# Side-chain swaps in a minibinder for Coxiella ribosome hibernation promoting factor

The target is ribosome hibernation promoting factor from Coxiella.

Target sequence: MHIQMTGQGVDISPALRELTEKKLHRIQPCRDEISNIHIIFHINKLKKIVDANVKLPGSTINAQAESDDMYKTVDLLMHKLETQLSKYKAKKGDHR

Starting minibinder: MSLKERLVMKLTKFVEKNGMKGLRKLESIFLRDLGGYDPKLKKKLEAAIKKGAGKPKKVFAGIYDVVAKEFNVSDDTIEVFFKAVLKEAQ

Predicted starting complex, target first:
């Protein structure tokens, strides 16, 4: 799994980078099928926004979360990604 | 032992080994890395640090209470925060 992180108008703190990396390395289901993840951090007024682009065999998942706190937004994003990965797994099983 | 007690003990042991310079270093990292995105959170962290009055266990317990209340996130996320701050100080 290759992880790429970009801050758009914000600095990525060491704690934010570490949290995000550890959460992504623990993500399930289908963690071992993920080839690349690009995480983008940005702020719009008071909203702390995190976007994710996840590359899978034959598929790409895009997710976004936002909240009033950047670290809370990362946690929310992980939940959204896991939900979408579960849907990907179910669709993959349906083609068999 | 509770997650709070484990994390506070881990940070307190760092201060025991590194002295008051270690406490100031951890305090500054918490303020920068966690408080840098949210001025309200930074102010609450500063208040918890002041209330702890240079006593590591009180400082870190206060910081834990602020983080737990304000982030509304999983215990795992809180643990990663504290361990990331400690790693940065080392």
């Amino acid at each position: 799994m290759h992880i790429q992180m970009t801050g758009q108008g914000v600095d990525i703190s060491p704690a934010l980078r570490e949290l995000t990396e550890k959460k992504l390395h623990r993500i399930q289901p289908c963690r071992d099928e993920i080839s690349n993840i690009h995480i983008i951090f940005h702020i719009n007024k008071l909203k702390k926004i995190v976007d994710a682009n996840v590359k899978l065999p034959g598929s790409t998942i895009n997710a976004q979360a936002e909240s009033d706190d950047m670290y809370k937004t990362v946690d929310l994003l992980m939940h959204k990604l896991e939900t979408q990965l579960s849907k990907y797994k179910a669709k993959k099983g349906d083609h068999r | 032992m509770s997650l709070k007690e484990r994390l506070v003990m881990k940070l307190t042991k760092f201060v025991e080994k590194n002295g008051m310079k270690g406490l100031r270093k951890l305090e500054s990292i918490f303020l920068r890395d966690l408080g840098g995105y949210d001025p309200k959170l930074k102010k609450k962290l500063e208040a918890a640090i002041k209330k702890g009055a240079g006593k590591p266990k009180k400082v870190f317990a206060g910081i834990y209470d602020v983080v737990a209340k304000e982030f509304n996130v999983s215990d795992d996320t809180i643990e990663v925060f504290f361990k990331a701050v400690l790693k940065e100080a080392q």

Every structure and binding effect described here is a computed prediction, and none has been measured.

## The binder's helices around target Y71

Y37Q, in the binder's second helix, is predicted to be harmful, so the starting design remains the current lead. The tyrosine rests against target S13, L16, M70 and Y71 and hydrogen-bonds to the backbone of target D11 and S13. With glutamine, the complex cannot be modelled reliably. Glutamine can form hydrogen bonds too, but it probably cannot replace the broad surface of the ring.

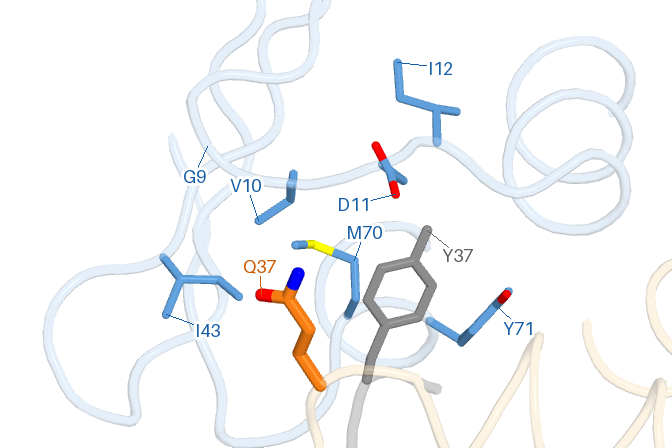
Y37Q beside target D11, I12, M70 and Y71, with the old side chain in gray, the new one in orange and target residues in blue. In every panel, a dashed line is a polar contact in that particular model; a bond that most other predictions lack is treated as absent in the text.

In the fifth helix, F81W is also predicted to be harmful and is not kept. The phenylalanine lies against target Y71, while the tryptophan variant has no dependable placement. Both residues are aromatic, so the extra bulk is a plausible cause.

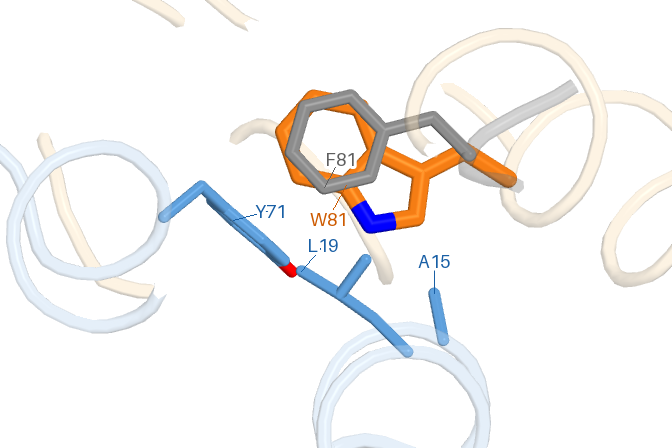
F81W with target A15, L19 and Y71.

L41R, in the third helix, is predicted to be harmless but no improvement. The leucine has no lasting contact with the target, whereas arginine reaches target D69 and forms a salt bridge. Other contacts come and go, and binder T77 loses its hydrogen bond to target K23. The gains and losses may cancel, and the lead keeps leucine.

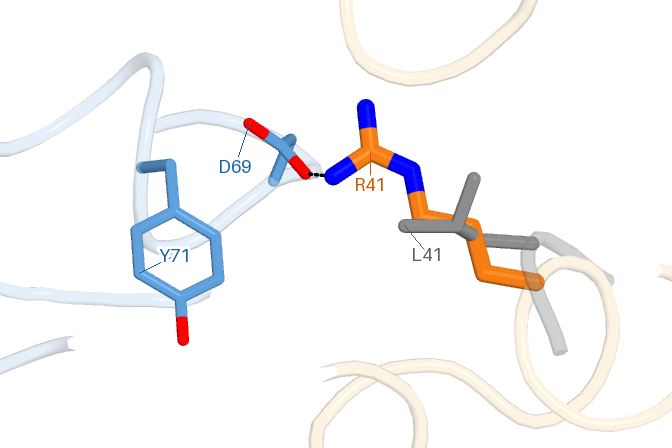
L41R near target D69 and Y71.

## The fifth helix and the target surface from S13 to K22

V80I is predicted to be helpful, and this variant becomes the current lead. Like valine, isoleucine sits against target L19 and K22. Elsewhere, the backbone of binder Y37 gains a hydrogen bond to target K48. Leucine and the hydrocarbon stem of lysine offer a greasy surface, which the extra carbon of isoleucine may cover more snugly.

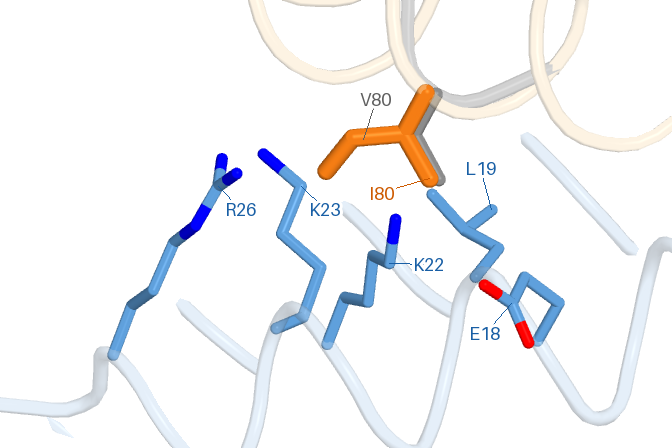
V80I among target E18, L19, K22, K23 and R26.

One helical turn along, A84M is predicted to be harmful and is dropped. The alanine tucks against target A15 and E18, but the methionine variant yields no trustworthy arrangement. A lone methyl group lets helices approach closely, and a longer side chain may hold them apart.

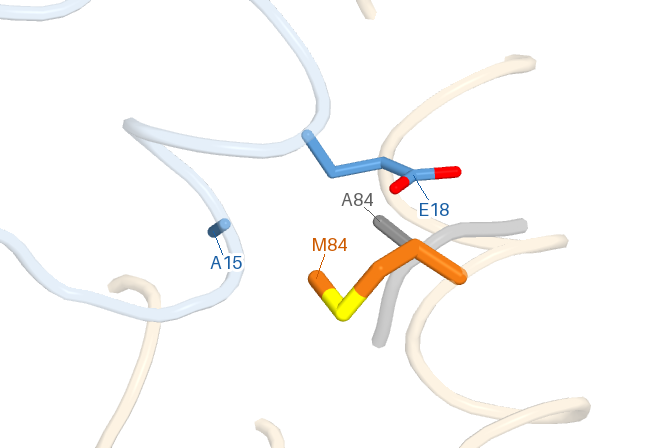
A84M opposite target A15 and E18.

The double swap Y37F/K87F is predicted to be very harmful, leaving the lead unchanged. It removes both the hydroxyl that binder Y37 offers to the backbone of target D11 and S13 and the charge that pairs binder K87 with target E18. The resulting complex is too uncertain to interpret. Either loss could matter, and this variant cannot separate them.

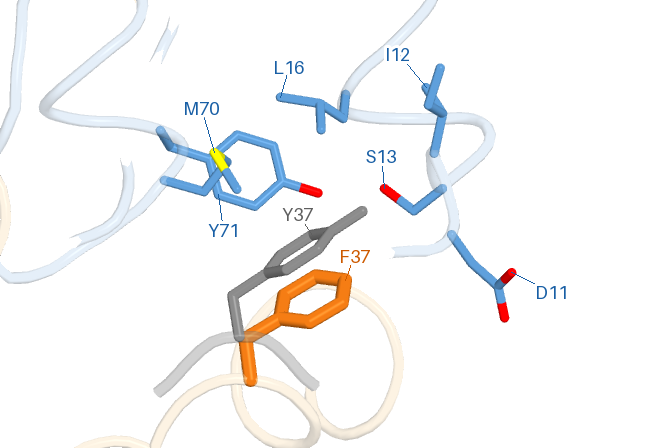
Y37F laid onto the earlier design's pose, with target D11, S13, L16, M70 and Y71.

For D33N/A53N, the predicted effect is neutral, and neither swap is carried forward. In the second helix, binder D33 touches target S13 and A15. Asparagine stays in that neighbourhood, hydrogen-bonding to target S13 and the backbone of target A15, while binder Y37 loses its backbone bond to target K48. Binder position 53, in a loop, makes no sustained contact either way. The charge at position 33 appears dispensable, at least in this pairing.

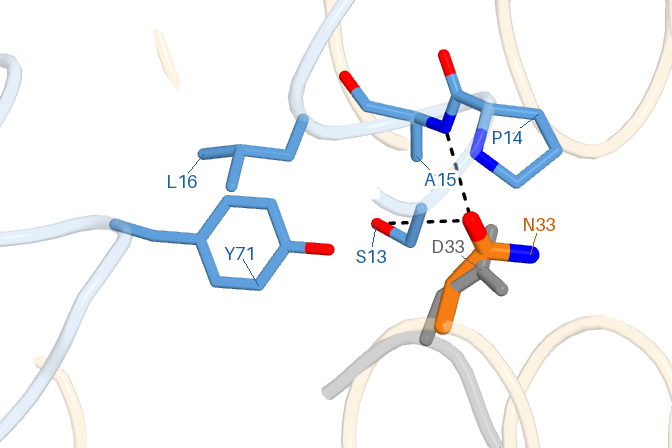
D33N beside target S13, P14, A15, L16 and Y71.

F81R is predicted to be strongly harmful and is set aside. In the current lead, the phenylalanine touches target A15 and Y71, and with arginine no reliable binding geometry emerges. A long, charged side chain probably suits this largely nonpolar spot poorly, since burying a charge costs it favorable contact with water.

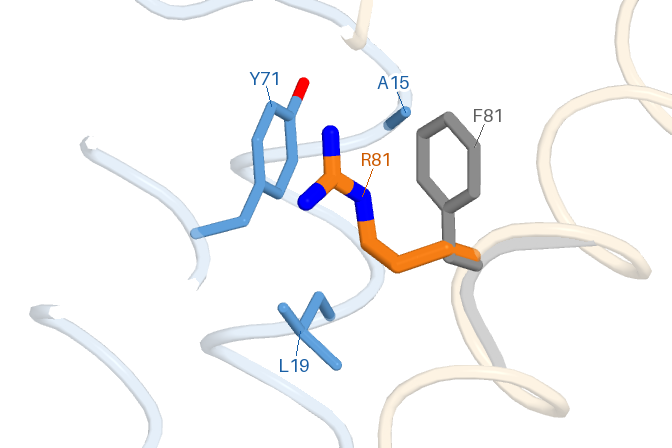
F81R overlaid on the earlier design's pose, near target A15, L19 and Y71.

I80Y is likewise predicted to be very harmful, so isoleucine stays. It lies against target L19 and K22, but where tyrosine would settle is unclear. The ring's shape or its hydroxyl may fit badly, though there are no dependable contacts to show why.

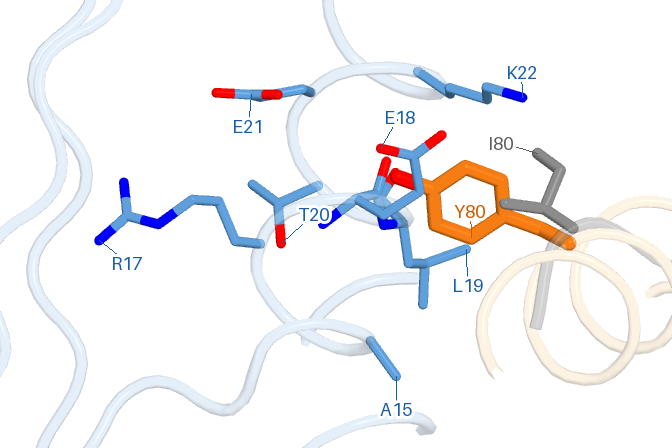
I80Y placed on the earlier design's pose, alongside target E18, L19 and K22.

Near the end of the fifth helix, K87N is predicted to be harmless, with no gain over the lead. The lysine's salt bridge to target E18 becomes a hydrogen bond from asparagine, suggesting that a neutral polar partner serves this glutamate about as well. The lead retains lysine.

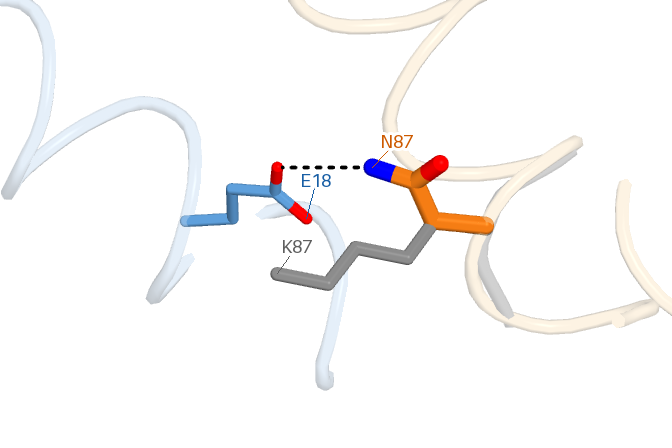
K87N next to target E18.

F81T is predicted to be very helpful, and it joins V80I in the current lead. Phenylalanine touches target A15 and Y71, while threonine keeps only the Y71 contact. New hydrogen bonds appear elsewhere, from binder D33 to the backbone of target A15 and from binder S74 to target D75. A smaller residue may let the surrounding interface settle into place, which would also fit the poor showing of tryptophan and arginine here.

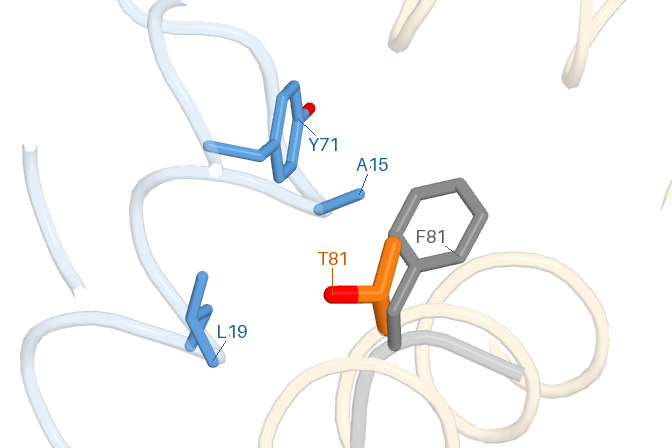
F81T with target A15, L19 and Y71.

On this new lead, A84K is predicted to be severely harmful and is discarded. Alanine still nestles against target A15 and E18, whereas the lysine variant cannot be positioned with any certainty. Lysine might seem a natural partner for the glutamate, but as with methionine, there is probably too little room.

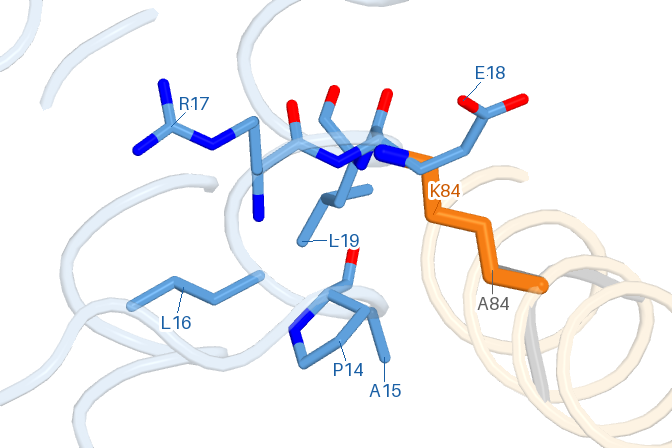
A84K laid onto the earlier design's pose, facing target P14, A15, E18 and L19.

T77Y, early in the fifth helix, is also predicted to be very harmful, and the lead stands. The threonine touches target L19 and hydrogen-bonds to target K23 and D75. The tyrosine variant gives no credible structure of the complex. Its hydroxyl sits much farther from the backbone, so it is unlikely to reproduce that compact set of bonds.

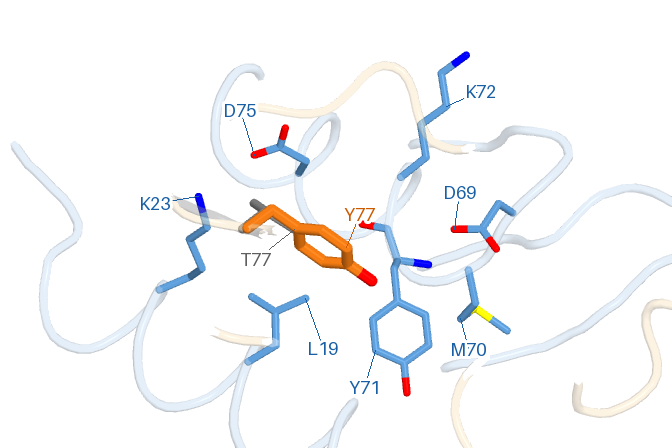
T77Y overlaid on the earlier design's pose, among target L19, K23, Y71, K72 and D75.

## The second and fifth helices side by side

In the second helix, L34I is predicted to be harmless, about level with the lead, and is not adopted. Both isomers lean on target Y71, so this hydrophobic contact seems to tolerate a change in branching.

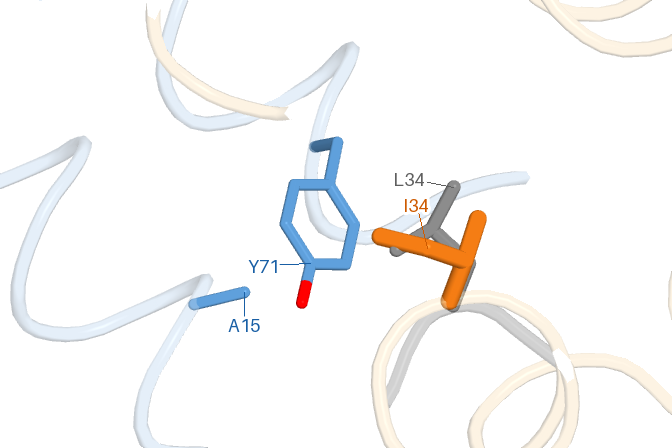
L34I near target A15 and Y71.

Together, L34Y/A84F are predicted to be very harmful, and neither is kept. Binder Y34 still meets target Y71, and binder F84 adds target P14 to the alanine's contacts with A15 and E18. Binder D38 even gains a salt bridge to target K48. However, the hydrogen bonds from binder D33 to target A15 and from binder Y37 to target K48 disappear. The larger rings may shift the binder into a poorer fit despite the new contacts, though neither swap can be blamed alone.

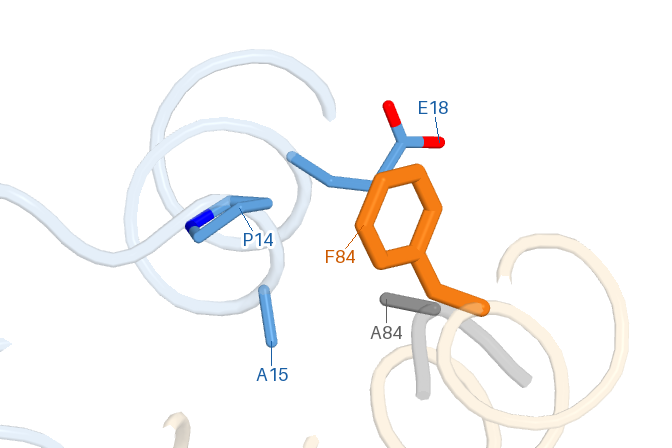
A84F opposite target P14, A15 and E18.

Y37F/A84I is predicted to be strongly harmful too, so the lead holds. Binder F37 stays against target L16, M70 and Y71 but lacks the tyrosine's hydrogen bonds to target D11, S13 and K48. Binder I84 keeps the alanine's partners, yet binder I80 loses touch with target K22 and binder T81 with target Y71. The bond from binder D33 to target A15 also goes. The missing hydroxyl and the added bulk could each contribute.

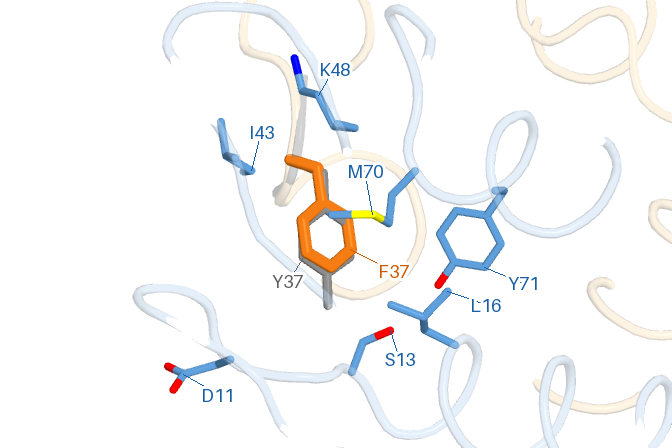
Y37F among target D11, S13, L16, K48, M70 and Y71.

## The charged edges at target D69 and R26

D38N/F71L is predicted to be helpful, and both swaps enter the current lead. Binder D38, in the loop after the second helix, puts a negative charge close to target D69. Asparagine replaces that likely repulsion with a hydrogen bond. In the binder's fourth helix, L71 touches target D69 just as the phenylalanine does. Charge relief is an appealing explanation, but neither swap is tested alone, so the credit belongs to the pair.

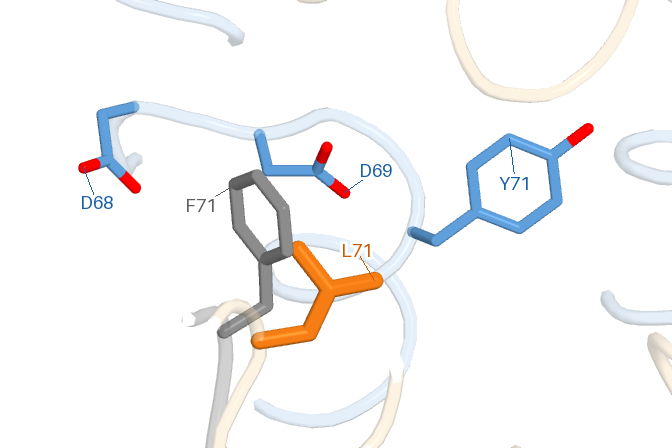
The binder's F71L beside target D68, D69 and Y71.

I80W is predicted to be harmless but brings no advantage, so the lead keeps isoleucine. Tryptophan retains the contacts with target L19, K22 and K23 and extends to target R26. Meanwhile, binder D76 loses its salt bridges to target K23 and R26, and binder S74 loses its hydrogen bond to target K23. Added packing may be offset by lost polar contacts. Because this larger ring is tolerated, size alone is unlikely to explain the tyrosine result, although that swap was made on an earlier lead.

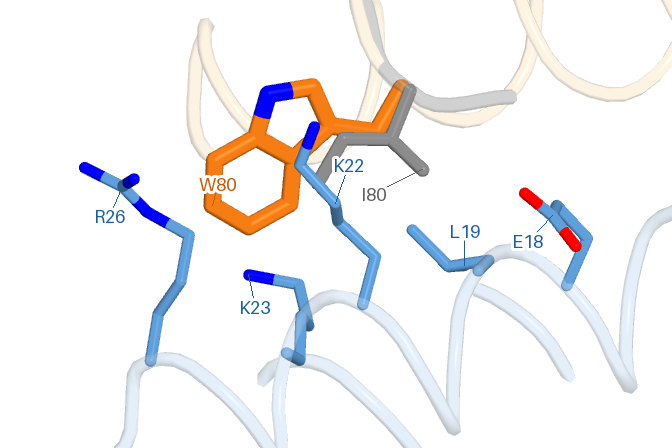
I80W among target E18, L19, K22, K23 and R26.

## The whole interface

The best design of the series carries D38N/F71L/V80I/F81T. It is predicted to bind far better than the starting design, and its interface is modelled with confidence.

Final sequence: MSLKERLVMKLTKFVEKNGMKGLRKLESIFLRDLGGYNPKLKKKLEAAIKKGAGKPKKVFAGIYDVVAKELNVSDDTIEITFKAVLKEAQ

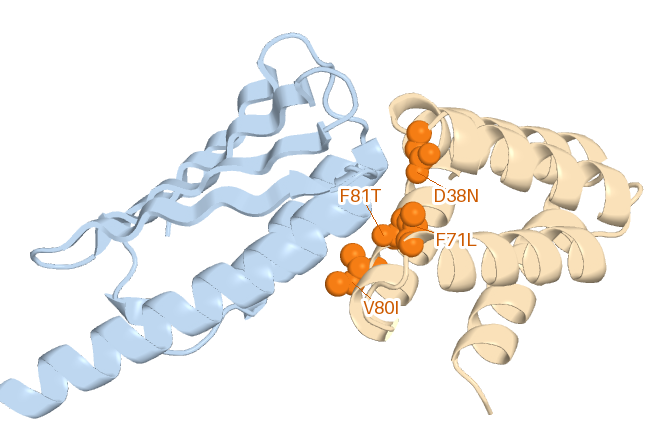
The final complex, with the target in pale blue, the binder in pale orange and the side chains that differ from the start as orange spheres.

On the binder's second helix, the predictions favor tyrosine at position 37, with its ring against target L16, M70 and Y71 and its hydroxyl within reach of the target backbone. Leucine or isoleucine serves at binder position 34, and aspartate or asparagine appears acceptable at 33. Facing target D69, the favored combination is a neutral hydrogen-bonding residue at binder position 38 with leucine at 71.

Along the binder's fifth helix, the predictions favor compact side chains: threonine at 77 to bond with target K23 and D75, isoleucine at 80 to cover target L19 and K22, threonine at 81 beside target Y71, and alanine at 84 against target A15 and E18. Polar contacts border this strip. Binder S74 and D76, neither of which is varied, together engage target K23, R26 and D75, while lysine or asparagine at binder position 87 meets target E18.

The changes to avoid, by these predictions, are replacing binder Y37, putting tyrosine at 77 or 80, and placing long or bulky side chains at 81 or 84. On this target, a close fit that preserves the surrounding hydrogen bonds is expected to matter more than the extra contacts a larger residue can reach.